User: The target is the eRF1 domain-containing protein from Haladaptatus pallidirubidus.

Target sequence: MRTRLLGTYSVEYATVQGLHQLVEKADEQLLDAEQREGRKRLDEFYSRLRDGDLVAYSIEEVEQAIRFGAVDTVLIASTVPRNQRKDLETSVEQQGGDDYVIASDTERGSQFVNAFSGVGALLRFPVK

Starting nanobody, numbered sequentially: EVQLVESGGGTVQPGGSLRLSCEVSGTGFTIIHMGWDRQAPGKQRELVATISDDGSIYYADSVKGRFAISRDKDKNTVYLEMNNLKPEDTAVYYCDVGVERNGVVTRIHSWGQGTQVTVSS

A model of the two together, with the target as the first chain:
């Protein structure tokens, strides 16, 4: 668990119930931060797509880019089957890259699923 | 166990040349990609060049035309020929290798010191 202090929590955490409330609050804030970072990365993906630079967006292109160490970040929609998602996550993490799950029930996430089958990558260098 | 041994750094005058080497030792793997990163004082680490097992090569714009990457498959060694060196090329250079073992490609960095390149008049 990474991070920054996300906020000040209730003084009730000294009791067992207070400790449970503190853990739940911290978990919610961590999930929100990961979702915000995922959205930032998705916006970057679309920006790079418009410029035609340092982006990959088919499963085959993403897998090849991962293999050659070219992926900085992979983006995976929540609708991608869990086994495929875990395989992509493991592959990119073994090469030092990051991965983010994109919620498919948002406007931007729905577009990502419909246009790219829910898999895309931000690249360190172009692969062809 | 995979180990990286870097060499070839040093101090040269502007316009000079150096050749960096990185030998990959160990058994039980296939090399998928090899390359070089560098980090100057106070700056972020940047990719310099990479070569993939299909022969694809990439160079950063700042070194294109001056640097040449190559590999010797028999020795599991990657080279960086650095020509027409400039003060802005001063940095610690790090070897970077992707190896495949049991169907998984793992990226191995040189840990620790890297190899220093200094270009000064």
């Amino acid at each position: 668990m990474r991070t920054r202090l996300l906020g000040t929590y209730s003084v009730e955490y000294a009791t067992v119930q207070g400790l449970h409330q503190l853990v739940e609050k911290a978990d919610e804030q961590l999930l929100d931060a990961e979702q915000r970072e995922g959205r930032k990365r998705l916006d970057e993906f679309y920006s790079r797509l418009r410029d035609g630079d340092l982006v990959a967006y088919s499963i085959e292109e993403v897998e090849q880019a991962i293999r050659f160490g070219a992926v900085d970040t992979v983006l995976i929609a929540s609708t991608v089957p869990r086994n495929q998602r875990k395989d992509l996550e493991t592959s990119v993490e073994q090469q030092g890259g990051d991965d983010y799950v994109i919620a498919s029930d948002t406007e931007r996430g729905s577009q990502f699923v419909n246009a790219f089958s829910g898999v895309g990558a931000l690249l360190r260098f172009p692969v062809k | 166990e995979v180990q990286l041994v870097e060499s070839g750094g040093g101090t040269v005058q502007p316009g000079g040349s150096l050749r960096l080497s990185c030998e990959v030792s160990g058994t039980g793997f296939t090399i998928i990609h090899m390359g070089w990163d560098r980090q100057a004082p106070g700056k972020q680490r940047e990719l310099v060049a990479t070569i993939s097992d299909d022969g694809s090569i990439y160079y950063a714009d700042s070194v294109k035309g001056r640097f040449a990457i190559s590999r010797d498959k028999d020795k599991n060694t990657v080279y960086l020929e650095m020509n027409n060196l400039k003060p802005e090329d001063t940095a610690v250079y790090y070897c970077d290798v992707g190896v495949e073992r049991n169907g998984v490609v793992t990226r191995i960095h040189s840990w620790g010191q890297g190899t220093q390149v200094t270009v000064s008049s």

Model: Every structure and outcome here is predicted, and none is measured.

User: What does Ser56Gln + Val105Ile do to the nanobody?

Model: Ser56 in CDR2 grazes target Lys128, and Val105 in CDR3 rests against target Gln95. The variant ranks higher and becomes the parent. Gln56 reaches the target's Phe68, Val127 and Lys128, hydrogen-bonding to the Lys128 backbone. Ile105 touches target Arg67 and Gln95, and its backbone bonds to Ser91. Elsewhere, binder Asp53 gains a salt bridge to Arg67. The extra reach of either replacement may help.

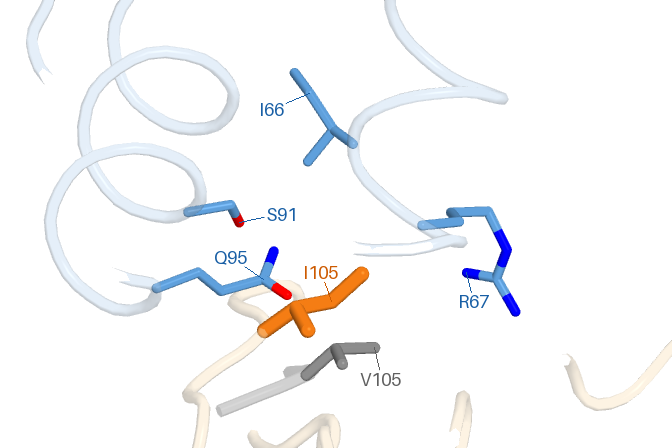
Val105Ile, old side chain gray and new orange, with target Ile66, Arg67, Ser91 and Gln95 in blue. Only one of the repeated predictions is pictured each time, with dashes for its possible hydrogen bonds; the text follows the consensus of the predictions, so the two can differ.

User: What about Thr50Val + Arg107Pro?

Model: Thr50 in CDR2 touches target Phe68 and Phe125. Arg107 in CDR3 hydrogen-bonds to the target backbone at Gly69, Gln94 and Gln95. This ranks far lower than the parent, with no reliable placement. Proline lacks both arginine's side-chain donors and a backbone NH, which probably disrupts that network.

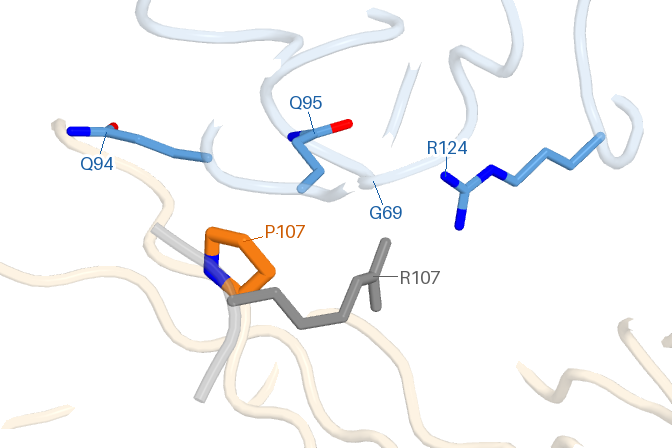
Arg107Pro with target Gly69, Gln94, Gln95 and Arg124.

User: And Tyr58Arg + Thr106Pro?

Model: Tyr58 in CDR2 lies against target Phe125 and Pro126, and Thr106 in CDR3 against target Gln94. The pair ranks far lower, leaving the docking uncertain. Arginine may suit that nonpolar patch poorly, and proline could distort CDR3.

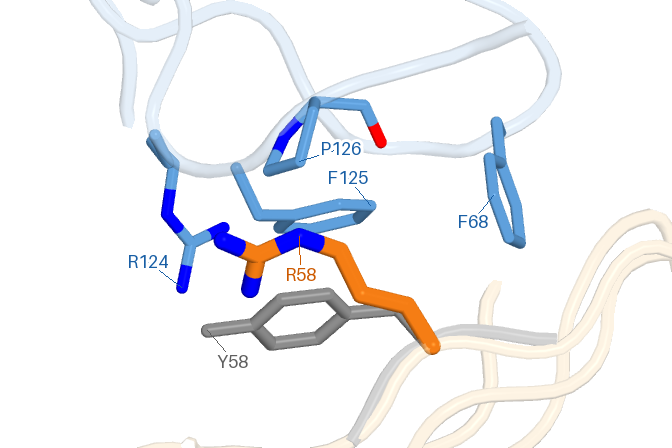
Tyr58Arg overlaid on the parent's pose, near target Phe125 and Pro126.

User: How does Thr50Ala + Asp53Asn fare?

Model: Thr50 meets the target's two phenylalanines, while Asp53 in CDR2 pairs with target Arg67. The result ranks far lower, without a dependable pose. Alanine offers less packing surface and asparagine has no charge, so either could be responsible.

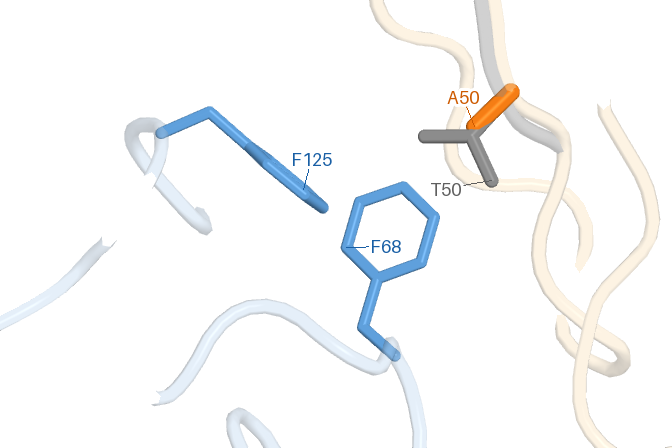
Thr50Ala overlaid on the parent's pose, with target Phe68 and Phe125.

User: What happens with Ile32Asp + His33Ser + Asp54Ser?

Model: In CDR1, Ile32 touches target Arg67, and His33 contacts target Phe68 and Gly69 while hydrogen-bonding to Gln95. Asp54 in CDR2 has no steady partner. This variant ranks far lower, and no clear complex emerges. Serine is probably too short to stand in for histidine, though its effect is not isolated.

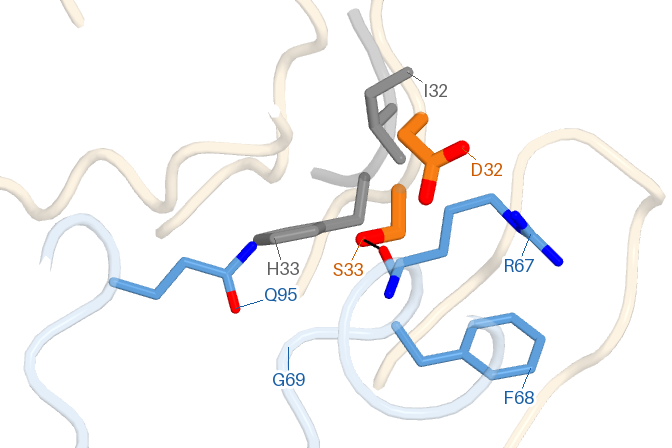
Ile32Asp + His33Ser with target Arg67, Phe68, Gly69 and Gln95.

User: And His33Thr + Arg107Gln?

Model: Both original residues contact target Gly69 and Gln95. Replacing them ranks far lower and leaves the binder's position unresolved. The shorter side chains may undo hydrogen bonds converging on Gln95 from both loops.

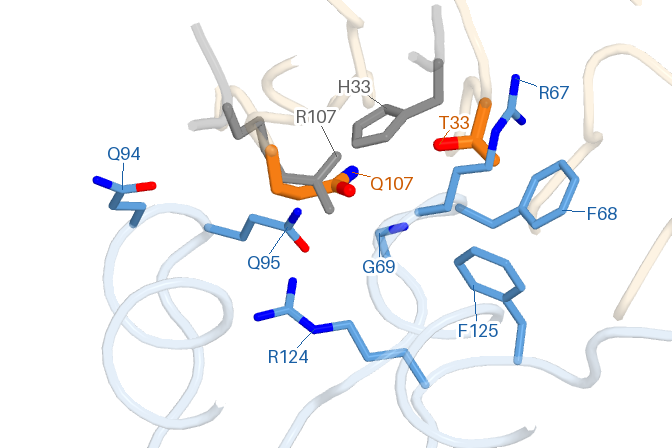
His33Thr + Arg107Gln with target Phe68, Gly69, Gln94 and Gln95.

User: What of Ser52Leu + Asp54Thr + Gln56Met, all in CDR2?

Model: Ser52 touches target Phe68, Asp54 lacks a steady contact, and Gln56 bonds to the target's Lys128 backbone. The variant ranks lower. The pose shifts, putting Leu52 against target Phe125 and Thr54 against Phe68. Met56 still touches Val127 and Lys128 but loses the hydrogen bond, and binder His33 loses its bond to Gln95. The new contacts apparently fail to compensate.

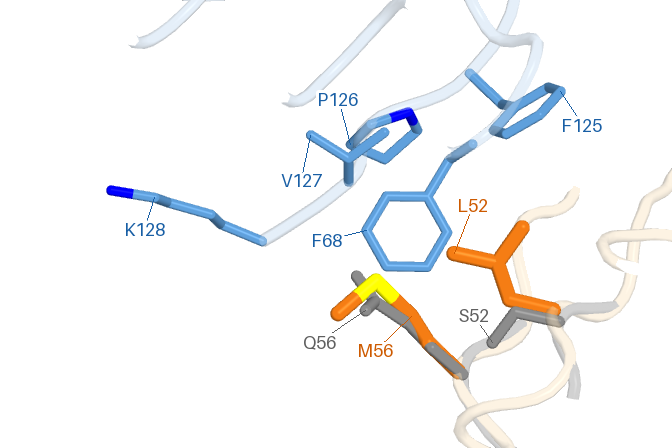
Ser52Leu + Gln56Met, with the parent overlaid on the new pose, near target Phe68, Phe125, Val127 and Lys128.

User: How about Ile57Leu + Val104Ile?

Model: Ile57 in CDR2 only brushes target Phe68, and Val104 in CDR3 sits against target Thr90. This one ranks higher and is the new parent. Leu57 remains peripheral, while Ile104 touches target Asp87 as well as Thr90. That added packing may help, although the replacements are not separated.

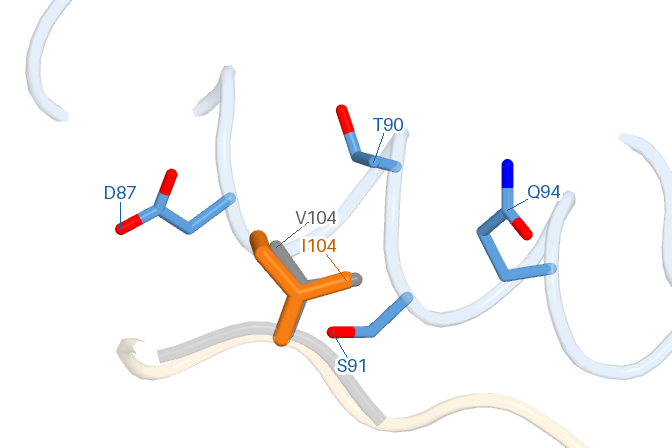
Val104Ile with target Asp87, Thr90, Ser91 and Gln94.

User: What comes of Ile51Val + Ile105Thr + Arg107Glu?

Model: Ile51 in CDR2 hardly reaches target Phe68. Ile105 now contacts target Ile66, Arg67 and Gln95, and Arg107 holds the target backbone. The combination ranks far lower, with no trustworthy pose. Glutamate might seem suited to nearby target Arg124, but its side chain cannot donate arginine's hydrogen bonds. Threonine may also weaken packing.

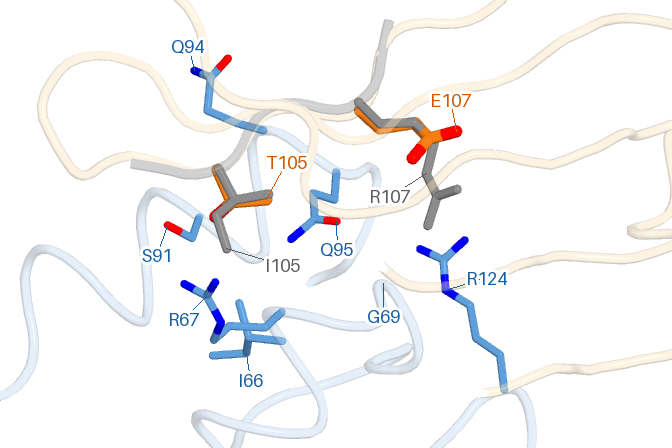
Ile105Thr + Arg107Glu overlaid on the parent's pose, with target Ile66, Arg67, Gln95 and Arg124.

User: And Tyr58Asp + Ile104Lys?

Model: Tyr58 covers target Phe125 and Pro126, and Ile104 meets target Asp87 and Thr90. Together the replacements rank far lower, and the placement is doubtful. Lysine could in principle pair with Asp87, but losing the aromatic ring plausibly outweighs any such gain.

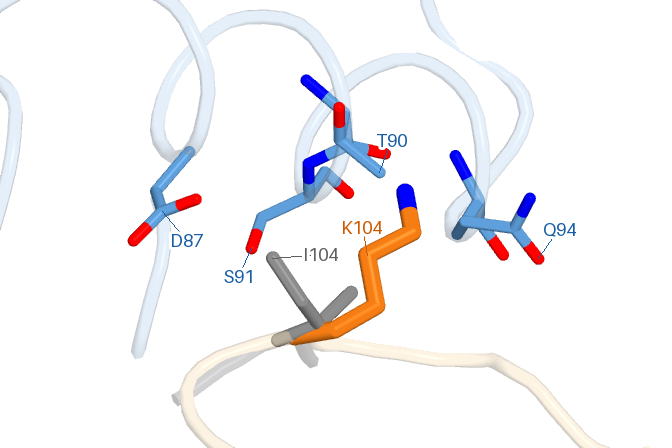
Ile104Lys overlaid on the parent's pose, near target Asp87 and Thr90.

User: What does Gln56Ser + Ile104Val + Ile105Ala do?

Model: Gln56 holds the end of the target chain, and both isoleucines lie against its helices. Shortening all three ranks far lower, with no settled pose. Ser56 and Val104 both occur in the starting design, so suspicion falls on packing lost with Ala105.

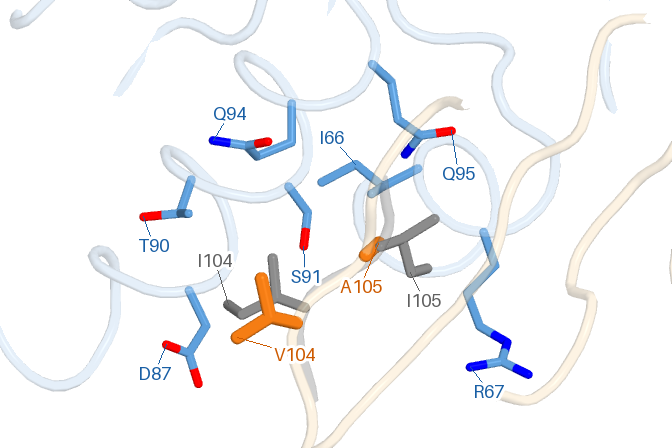
Ile104Val + Ile105Ala overlaid on the parent's pose, with target Ile66, Arg67, Thr90 and Gln95.

User: What about Ile32Tyr + His33Arg?

Model: Ile32 and His33 lie along the target from Arg67 to Gly69. The variant ranks far lower and cannot be placed reliably. Larger side chains may not fit here, or arginine may miss histidine's hydrogen-bond geometry.

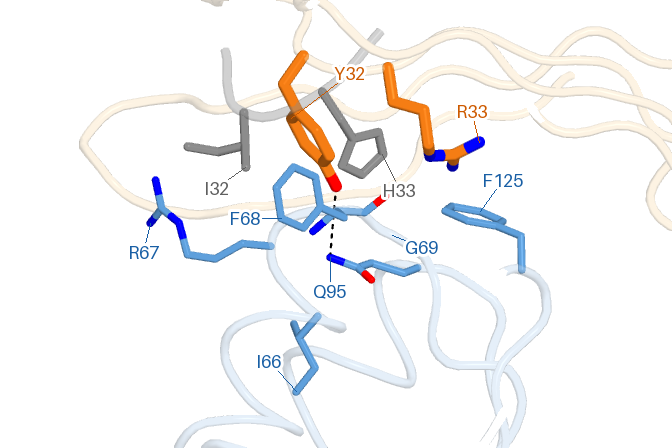
Ile32Tyr + His33Arg with target Arg67, Phe68, Gly69 and Gln95.

User: And His33Gln + Gln56Asp?

Model: Both original residues touch target Phe68, with His33 bonding to target Gln95 and Gln56 to the Lys128 backbone. This pairing ranks far lower, its interface undefined. Glutamine keeps polarity but lacks histidine's ring, and aspartate may fall short of Lys128.

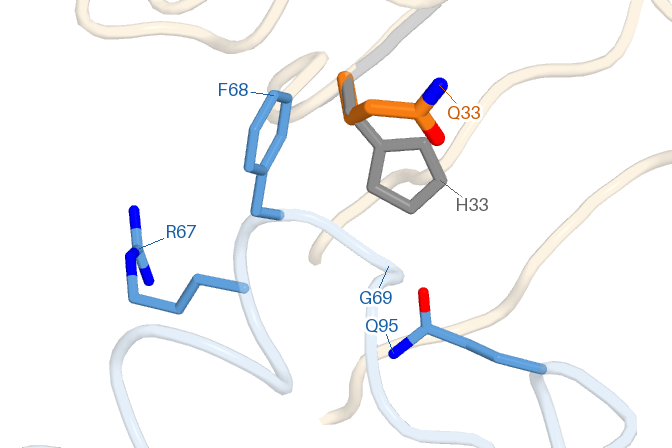
His33Gln overlaid on the parent's pose, with target Phe68, Gly69 and Gln95.

User: How does Gln56Asp + Glu100Asp compare?

Model: Gln56 bonds to target Lys128, and Glu100 in CDR3 forms a salt bridge with target Arg67. The design ranks far lower, with no convincing arrangement. Position 100 keeps its charge, so lost reach at either site, or the new charge at 56, may be the cause.

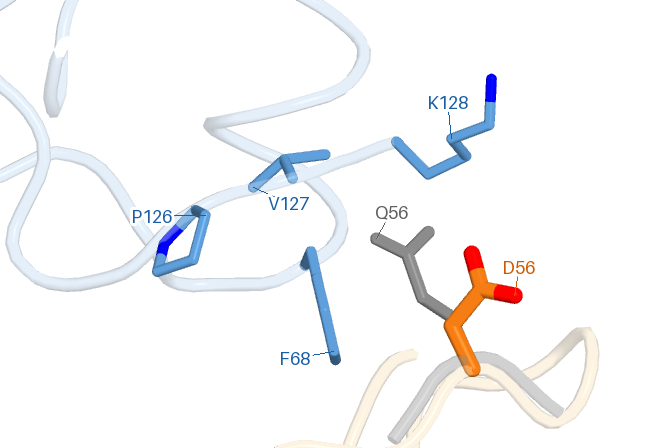
Gln56Asp overlaid on the parent's pose, with target Phe68, Val127 and Lys128.

User: What happens with Tyr58Leu + Arg107Ser?

Model: Tyr58 rests on target Phe125 and Pro126, while Arg107 bonds to target Gly69, Gln94 and Gln95. The variant ranks far lower, and its docking is unclear. Leucine is nonpolar but lacks a flat ring, and serine probably cannot span arginine's contacts.

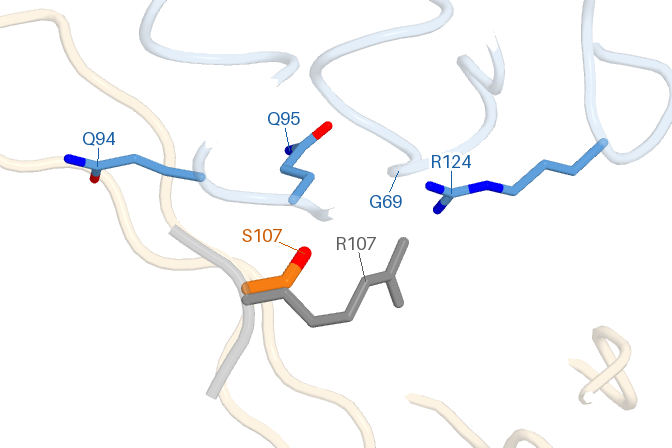
Arg107Ser with target Gly69, Gln94, Gln95 and Arg124.

User: And Asp53Glu + Gly103Arg + Ile104Val?

Model: Asp53 pairs with target Arg67, Gly103 in CDR3 skims target Asp87 and Ser91, and Ile104 touches Asp87 and Thr90. Ranking higher, this variant becomes the parent. Glu53 keeps the salt bridge, Arg103 adds one with Asp87, and Val104 retains only Thr90. Binder Thr106 also gains a hydrogen bond to target Gln94. The new charge pair is a plausible contributor, though it is never tested alone.

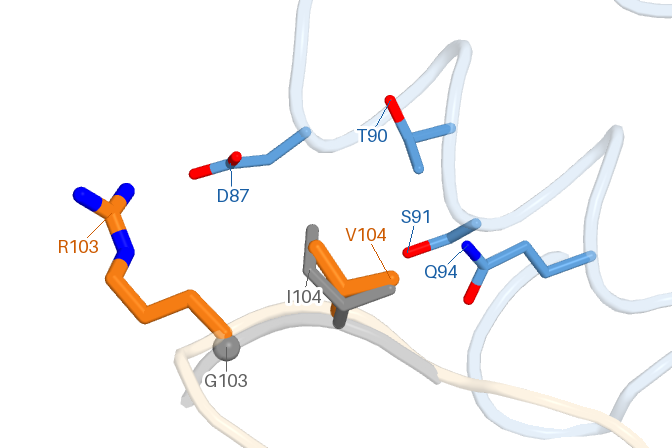
Gly103Arg + Ile104Val with target Asp87, Thr90, Ser91 and Gln94.

User: Which design ranks highest overall?

Model: The latest parent, which ranks far higher than the start: EVQLVESGGGTVQPGGSLRLSCEVSGTGFTIIHMGWDRQAPGKQRELVATISEDGQLYYADSVKGRFAISRDKDKNTVYLEMNNLKPEDTAVYYCDVGVERNRVITRIHSWGQGTQVTVSS

It carries Asp53Glu + Ser56Gln + Ile57Leu + Gly103Arg + Val105Ile, with position 104 back to valine.

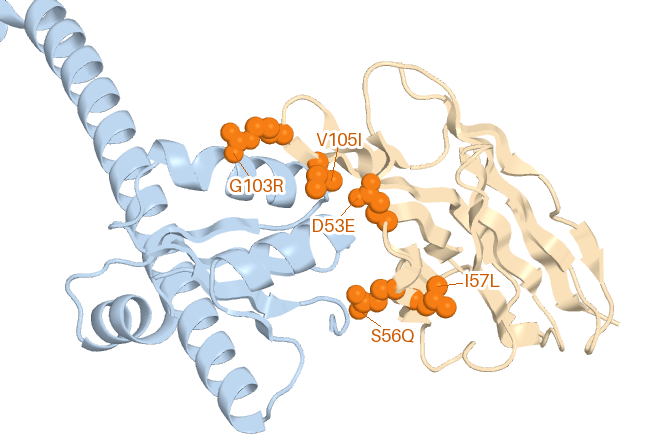
The final complex, target pale blue and binder pale orange, with side chains that differ from the start as orange spheres.

User: What does this target want from a binder?

Model: The predictions favor covering the target's Phe68, Phe125 and Pro126 with small side chains at binder positions 50 and 52 and the rings of His33 and Tyr58. They favor hydrogen bonds from His33 to target Gln95, and from the long side chains of Gln56 and Arg107 to the target backbone. Binder Ile105 supplies nonpolar bulk, while 104 accommodates valine or isoleucine. Acidic residues at 53 and 100 complement target Arg67, and Arg103 complements target Asp87.

Because replacements always come in groups, these preferences are inferences. The predictions argue against replacing His33, Tyr58 or Arg107, shortening 56 or 105, and putting proline at 106 or 107.